# Mutations in a nanobody directed at RNA 2',3'-cyclic phosphodiesterase

The target was the RNA 2',3'-cyclic phosphodiesterase of Wenzhouxiangella.

Target sequence: MAPAESTGTRRLFFALWPDAPLREELLRRRALLKPSGWRAVPAHNLHLTLLFLGNQPSSALGDIDALGGQLGLERSRLRLDRFGWFPGARVLWLGGSAPDPIQAWVDALSSGMDSLGLSVERRPFKPHVTLFRRVLEAPDLPEPEPLDWSVRGLSLIESLPSRPYQVLRTWSVN

Starting nanobody, numbered sequentially rather than by an antibody scheme: QVQLVESGGGLVQAGGSLRLSCAASGSISDDNFVGWYRQAPGKQRELVAAILPGGRTNYADSVKGRFTLSRDNAKNTVYLQMNSLKPEDTAVYYCNVIPGRLYWGQGTQVTVSS

Folding the sequences together gives this model.
């Protein structure tokens, strides 16, 4: 009665998910870059991760969904005003600083996962939208026109092998 | 926005008991996540015990069988009954409610002498 962990797990994360106009604005900023062998993130996968959950038991999905629904959401503005590069992950991104309300959501989600007895990797929250992968060498990065993201909620997302991310649930302000 | 006030800490001999209270300024219901956390000097804050929506409880292994959560919704108060206390239980204890307070407060000090 103990099937392999991989058959009973789902790879999940909480994220800010752009609507179509915001996605177009993200693509407009990405167009300033001159790729050199980089792999563009498909437009439909552009997002800003709040908390990566990793592989979680399928049986926990209901509890994780309830946690997302219990956040005290409020409208917030997230400013993405710089390109950056994470050399370890080999990703080029558009990012910015965490506004207090968004940081508070991340903290509440992390605490809620603790309360559920579910493990998550702890790391500082650094808001960013990955634009390209396989960026092996330090890129030349122009300064983008700042992009203001009118944040109205968050989503629970599933990562599936070789498939677009699946939005499982979205919670919106009011 | 819910304000939370922890109380009930103090100095106690090993093997003794304390009851911590977490009083909320607003409504606490069966739909809230409620948790107790603790932080010893030089250590990271850790979950001690939680009440999930619907009333299911979760306890850290180090406190199972010794600590008991309860809730009095009429008083908007959550309690942590701590029995068979050990010196390693010495810490500042904090409560948190989701949705509600998003930041940690002052907590209440528990000191267990050997």
């Amino acid at each position: 009665m103990a099937p392999a962990e991989s058959t009973g797990t789902r790879r999940l994360f909480f994220a800010l998910w752009p609507d179509a106009p915001l996605r177009e604005e993200l693509l407009r900023r990405r167009a300033l870059l001159k790729p050199s062998g980089w792999r563009a993130v498909p437009a439909h996968n552009l997002h800003l991760t709040l908390l990566f959950l990793g592989n979680q038991p399928s049986s926990a999905l209901g509890d994780i969904d309830a946690l997302g629904g219990q956040l005290g959401l409020e409208r917030s503005r997230l400013r993405l005003d710089r390109f950056g590069w994470f050399p370890g992950a080999r990703v080029l991104w558009l990012g910015g600083s965490a506004p207090d309300p968004i940081q508070a959501w991340v903290d509440a989600l992390s605490s809620g996962m603790d309360s559920l007895g579910l493990s998550v990797e702890r790391r500082p929250f650094k808001p960013h939208v990955t634009l390209f992968r396989r960026v092996l060498e330090a890129p030349d990065l122009p300064e983008p026109e700042p992009l203001d993201w009118s944040v109205r909620g968050l989503s629970l997302i599933e990562s599936l092998p070789s498939r677009p991310y699946q939005v499982l649930r979205t919670w919106s302000v009011n | 926005q819910v304000q939370l006030v922890e109380s009930g800490g103090g100095l106690v001999q090993a093997g003794g008991s304390l009851r911590l209270s977490c009083a909320a300024s607003g409504s606490i219901s069966d739909d809230n996540f409620v948790g107790w956390y603790r932080q010893a000097p030089g250590k990271q804050r850790e979950l001690v015990a939680a009440i999930l929506p619907g009333g299911r409880t979760n306890y850290a292994d180090s406190v199972k069988g010794r600590f008991t959560l309860s809730r009095d919704n009429a008083k908007n108060t959550v309690y942590l009954q701590m029995n068979s206390l050990k010196p390693e239980d010495t810490a500042v204890y904090y409560c948190n409610v989701i949705p509600g307070r998003l930041y940690w407060g002052q907590g209440t000090q528990v000191t267990v002498s050997s």

All structures and binding outcomes described here were predicted by a model, and none was measured.

## N58Y

In the starting design, the first incumbent, N58 of CDR2 formed a hydrogen bond to the backbone of target S115. Replacing it with tyrosine was predicted to weaken binding. The variant could not be placed reliably on the target. A tyrosine hydroxyl probably reaches too far to stand in for the short amide.

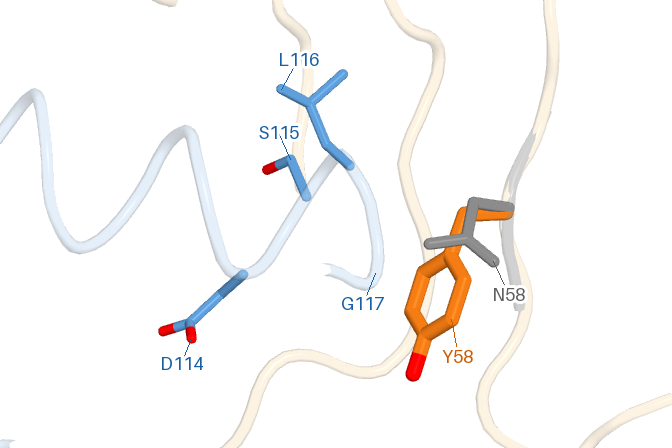
N58Y laid onto the incumbent's pose, with the old side chain gray, the new one orange, and target D114, S115, L116 and G117 blue. In every panel, a dashed line is a polar contact in that particular model; the text goes by what most predictions agree on, which may be fewer bonds.

## F33V and L52V

F33 in CDR1 rested against target L67, Q70 and L116, and L52 in CDR2 against target S115 and L116. With valine at both positions, the variant ranked worse and had no dependable pose. The shorter side chains may have left the target's leucines poorly covered, although the two effects could not be separated.

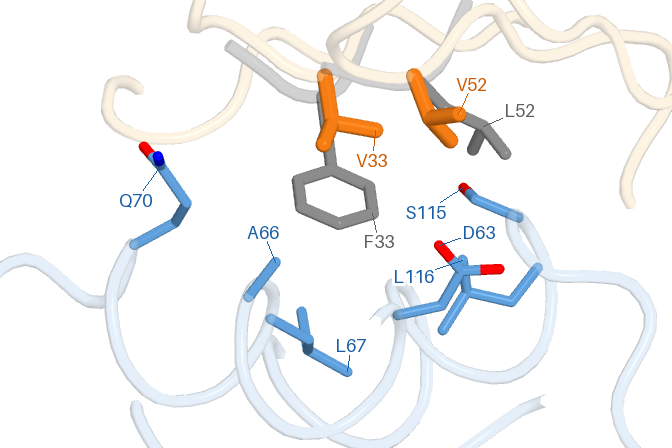
F33V and L52V laid onto the incumbent's pose, near target L67, Q70, S115 and L116.

## N58D

Aspartate kept the shape of N58, the binder's link to the backbone of target S115, while adding a negative charge. The predicted effect was negative, and the binding mode became uncertain. Unlike asparagine, aspartate cannot donate a side-chain hydrogen bond, and nearby target D114 may also have repelled it.

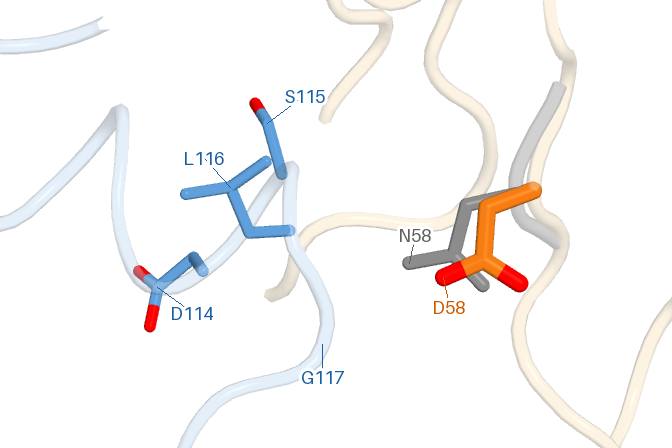
N58D superimposed on the incumbent's pose, beside target D114 through G117.

## A50L

The methyl group of A50 in CDR2 lay against target S115. Leucine here made the nanobody less likely to bind, by the model, and no convincing complex emerged. The space opposite S115 probably admits only a small side chain.

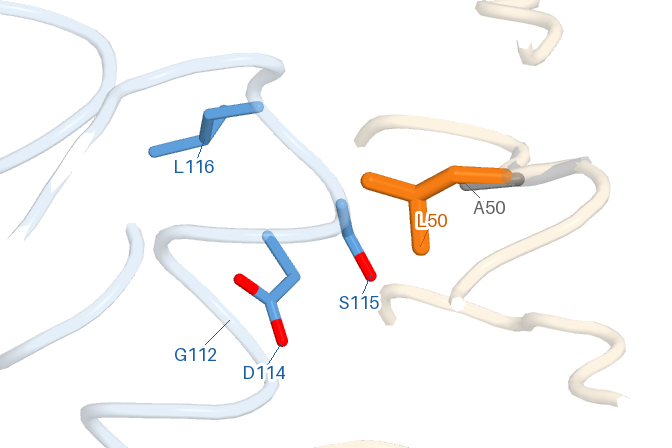
A50L laid onto the incumbent's pose, with target G112, D114, S115 and L116.

## L52P

Proline replaced binder L52, which touched target S115 and L116. The variant ranked about level with the incumbent and was not kept.

P52 preserved both contacts, suggesting that a compact nonpolar ring can do leucine's work here. Binder Y37 traded a hydrogen bond to target S115 for one to D114, while binder N96 bonded to target S111 and binder I98 reached target A108. These gains may have been offset by the loss of binder Q44's hydrogen bond to target R122 and binder R56's salt bridge to target D63.

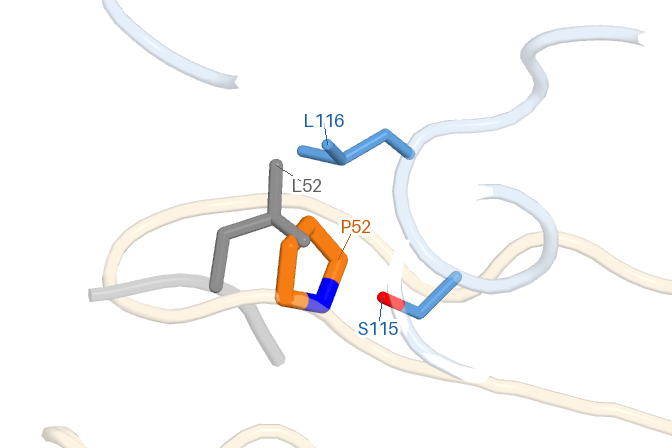
L52P beside target S115 and L116.

## A50Q and P99L

This variant combined glutamine at binder A50, which faced target S115, with leucine at P99 in CDR3, which leaned on target Q70. It ranked worse, leaving no trustworthy contacts to inspect. Crowding at position 50 would agree with the A50L result, but the CDR3 mutation may also have contributed.

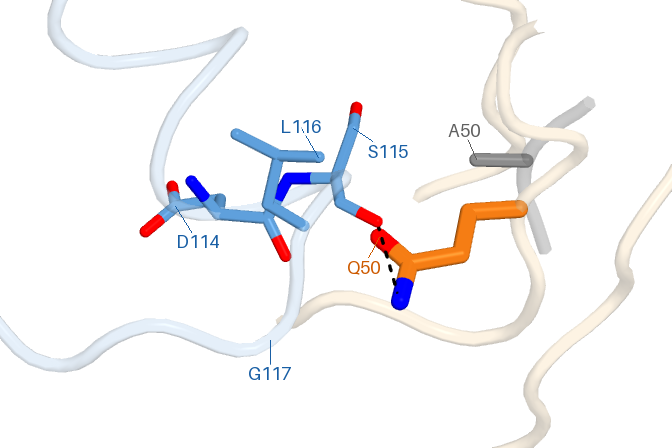
A50Q with target D114, S115, L116 and G117.

## L52M

Methionine offered a longer, unbranched alternative to binder L52 against target S115 and L116. The mutation was predicted to weaken binding, and the model found no firm placement. Since proline had been tolerated, compactness seemed to matter here as well as hydrophobicity.

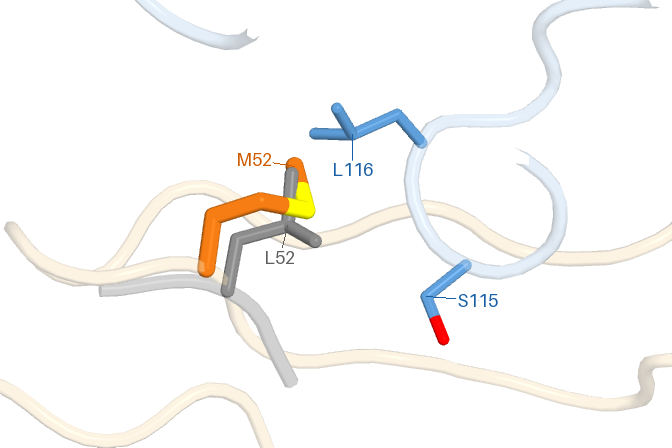
L52M next to target S115 and L116.

## N32K

N32 in CDR1 only grazed target Q70. Mutating it to lysine left predicted binding essentially unchanged, and the incumbent stayed. K32 found no lasting partner, as might be expected at the rim of an interface. Elsewhere, binder I98 gained contact with target A108 and S111, and binder Q44 lost its bond to target R122.

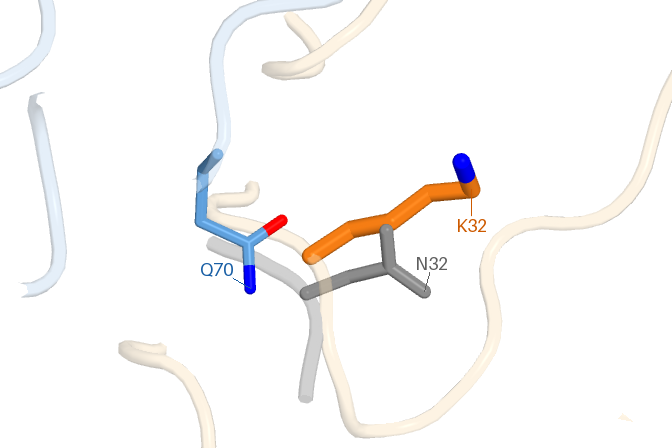
N32K shown with target Q70.

## F33W and L52I

Tryptophan replaced binder F33 over target L67, Q70 and L116, and isoleucine replaced binder L52 over target S115 and L116. The pair was predicted to strengthen binding, and this variant became the incumbent.

W33 retained the old contacts and extended to target A66, G112 and S115, while I52 touched the same residues as leucine had. Binder I98 gained target A108, although the hydrogen bonds from binder Y37 to target S115 and from binder Q44 to target R122 disappeared. Broader coverage of two helical segments by the indole ring is a plausible explanation, but neither mutation was tested alone.

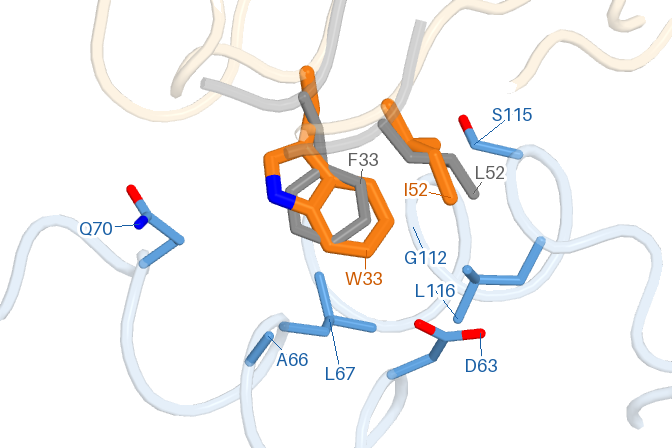
F33W and L52I among target A66, L67, Q70, G112, S115 and L116.

## N58K and L102I

In the new incumbent, binder N58 bonded to the backbone of target D114, and L102 in CDR3 touched target A104. Introducing lysine and isoleucine, respectively, had a negative predicted effect. K58 lay against target G117 without the hydrogen bond, and I102 made no consistent contact. Either loss could have accounted for the decline.

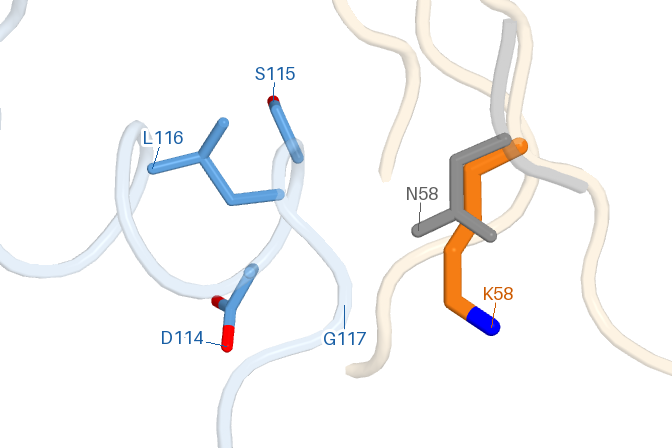
N58K alongside target D114 through G117.

## N58L

Leucine put a nonpolar side chain of similar size in place of binder N58, the partner of target D114's backbone. The variant ranked far worse and lacked a credible pose. Filling the space was apparently not enough, perhaps because leucine would cover polar backbone atoms without bonding to them.

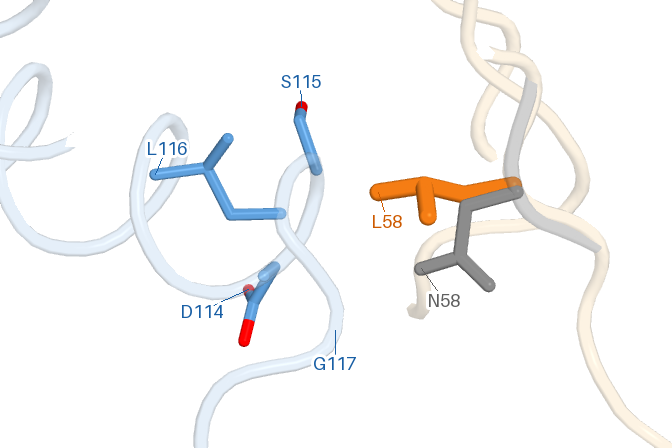
N58L laid onto the incumbent's pose, near target D114 through G117.

## N58S

Serine exchanged the amide of binder N58, bonded to the backbone of target D114, for a hydroxyl. By the model, this nanobody was far less likely to bind, and its position on the target was unresolved. Serine can form hydrogen bonds but was probably too short to reach.

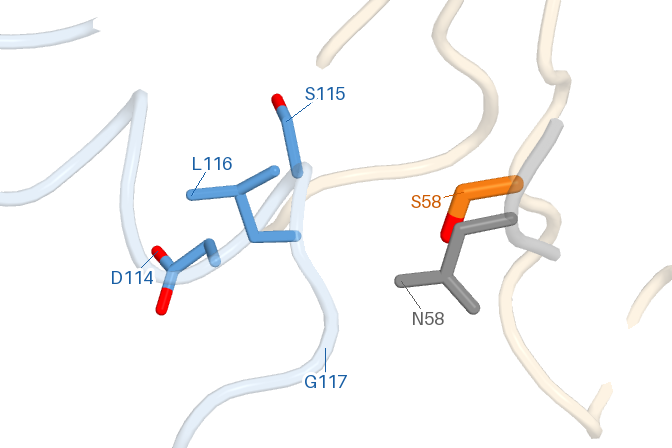
N58S with target D114, S115, L116 and G117.

## I52A

Binder I52, in contact with target S115 and L116, was mutated to alanine. The predicted effect was strongly negative, with no reliable complex. A lone methyl group presumably could not cover the surface that leucine, proline and isoleucine had all reached.

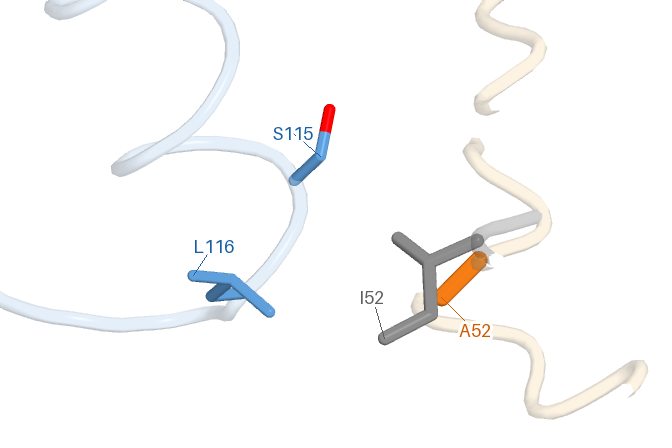
I52A superimposed on the incumbent's pose, beside target S115 and L116.

## W33M and I52T

Binder W33 spanned the patch around target L67 and L116, and binder I52 shared its contacts with S115 and L116. A variant with methionine at 33 and threonine at 52 ranked far worse, and the model settled on no clear arrangement. Losing the broad ring while making its neighbor smaller and more polar may have disrupted the hydrophobic center, though each mutation's share is unknown.

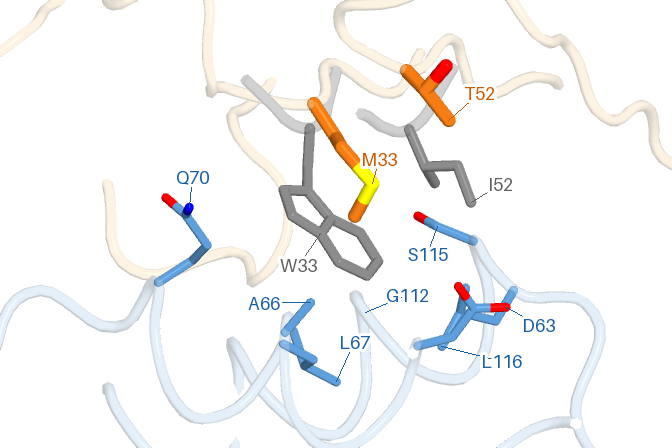
W33M and I52T laid onto the incumbent's pose, with target A66, L67, Q70, G112, S115 and L116.

## N58D and I98T

Aspartate replaced binder N58 at the backbone of target D114, and threonine replaced I98 of CDR3, which touched target Q70 and A108. Together they were predicted to weaken binding greatly, and no contacts could be assigned with confidence. N58D had already been unfavorable in the starting design, so the result did not establish a separate cost for I98T.

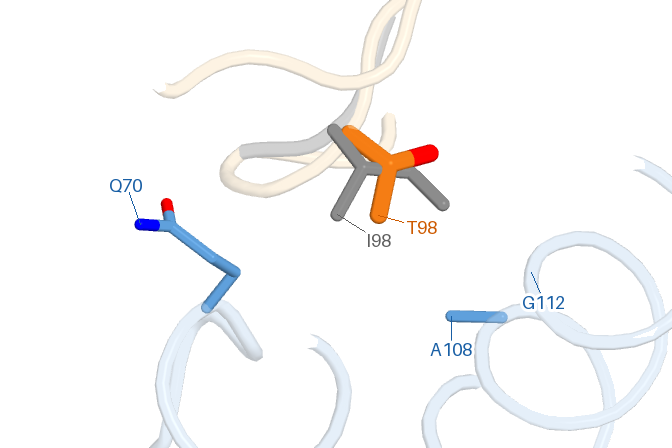
I98T laid onto the incumbent's pose, near target Q70, A108 and G112.

## D31I

D31 in CDR1, which made only marginal contact with target Q70 in the incumbent, became isoleucine. The variant ranked better and was carried forward.

I31 itself had no stable contact with the target. However, the backbone of G100 in CDR3 now formed hydrogen bonds with the backbones of target Q70 and G72, and binder Y37 gained one to target S111. Binder N58 lost its bond to the backbone of target D114, and binder P99 eased away from target Q70. The benefit was probably indirect, with the change in CDR1 letting the loops settle differently.

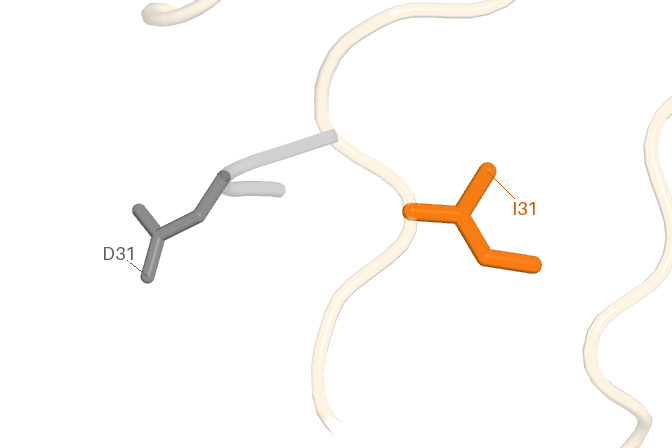
D31I with the previous binder laid onto the new pose and no target residue close enough to draw.

## P99K

Binder P99, by now only brushing target Q70, was mutated to lysine. The predicted effect was strongly positive, making this variant the incumbent.

K99 touched Q70 just as lightly, while binder W33 gained contact with target A66 and lost it with S115. These small shifts do not explain so large a gain. Removing proline's constraint may have helped neighboring G100 pair with the target backbone, or the positive charge may have suited a site with several aspartates. The earlier P99L also removed proline, but its pairing with A50Q obscured its effect.

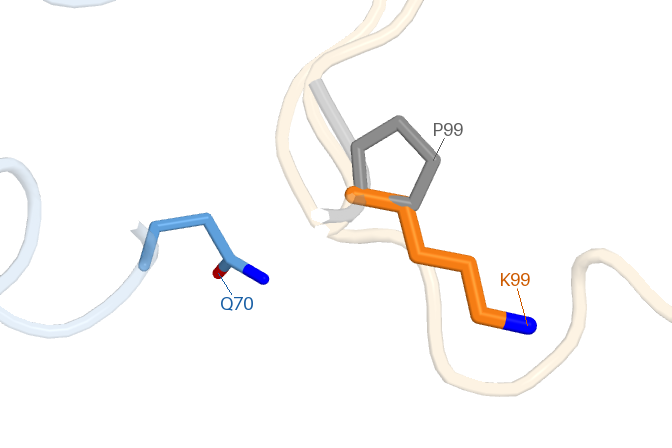
P99K shown with target Q70.

## R101L

R101 in CDR3 rested on target A104. With leucine in its place, the variant ranked about the same, and arginine was retained. L101 scarcely reached A104, suggesting that neither this contact nor the charge at position 101 contributed much.

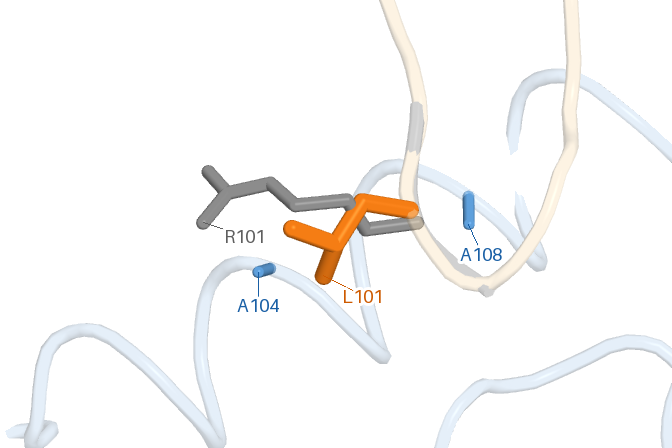
R101L near target A104 and A108.

## The resulting design

The best design carried D31I, F33W, L52I and P99K. It ranked far better than the starting nanobody, and its interface was predicted with confidence.

Final sequence: QVQLVESGGGLVQAGGSLRLSCAASGSISDINWVGWYRQAPGKQRELVAAIIPGGRTNYADSVKGRFTLSRDNAKNTVYLQMNSLKPEDTAVYYCNVIKGRLYWGQGTQVTVSS

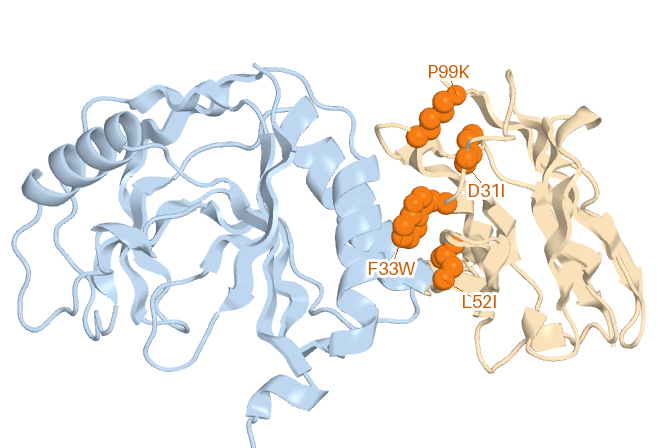
The whole final complex, with the target pale blue, the binder pale orange and the side chains that differ from the start as orange spheres.

## What the target wants from a binder

The predictions favored nonpolar coverage of two helical segments of the target, around L67 and L116. The best combination was a large aromatic residue at binder position 33 and a compact hydrophobic one at 52. Along the same surface, binder I98 met target Q70 and A108, and binder L102 met target D107, A108 and S111, although neither was mutated alone. Position 50 appeared to need a side chain as small as alanine.

Polar contacts surrounded this center. In the final model, binder Y37 bonded to target S111 and D114, binder N96 bonded to target S111, and binder R56 formed a salt bridge with target D63; alternatives at these positions went untested. Binder N58 bonded to the backbone of target S115. That bond varied between incumbents, yet every variant that replaced the asparagine ranked worse, suggesting a need for its size and neutral polarity together. Binder G100 paired backbone to backbone with target Q70 and G72, and the model preferred isoleucine at 31 and lysine at 99 despite their having little or no direct contact.

The predictions argued against adding bulk at 50, replacing N58, or putting alanine or methionine at 52. They also disfavored giving up the aromatic ring at 33, though that evidence came only from double mutations.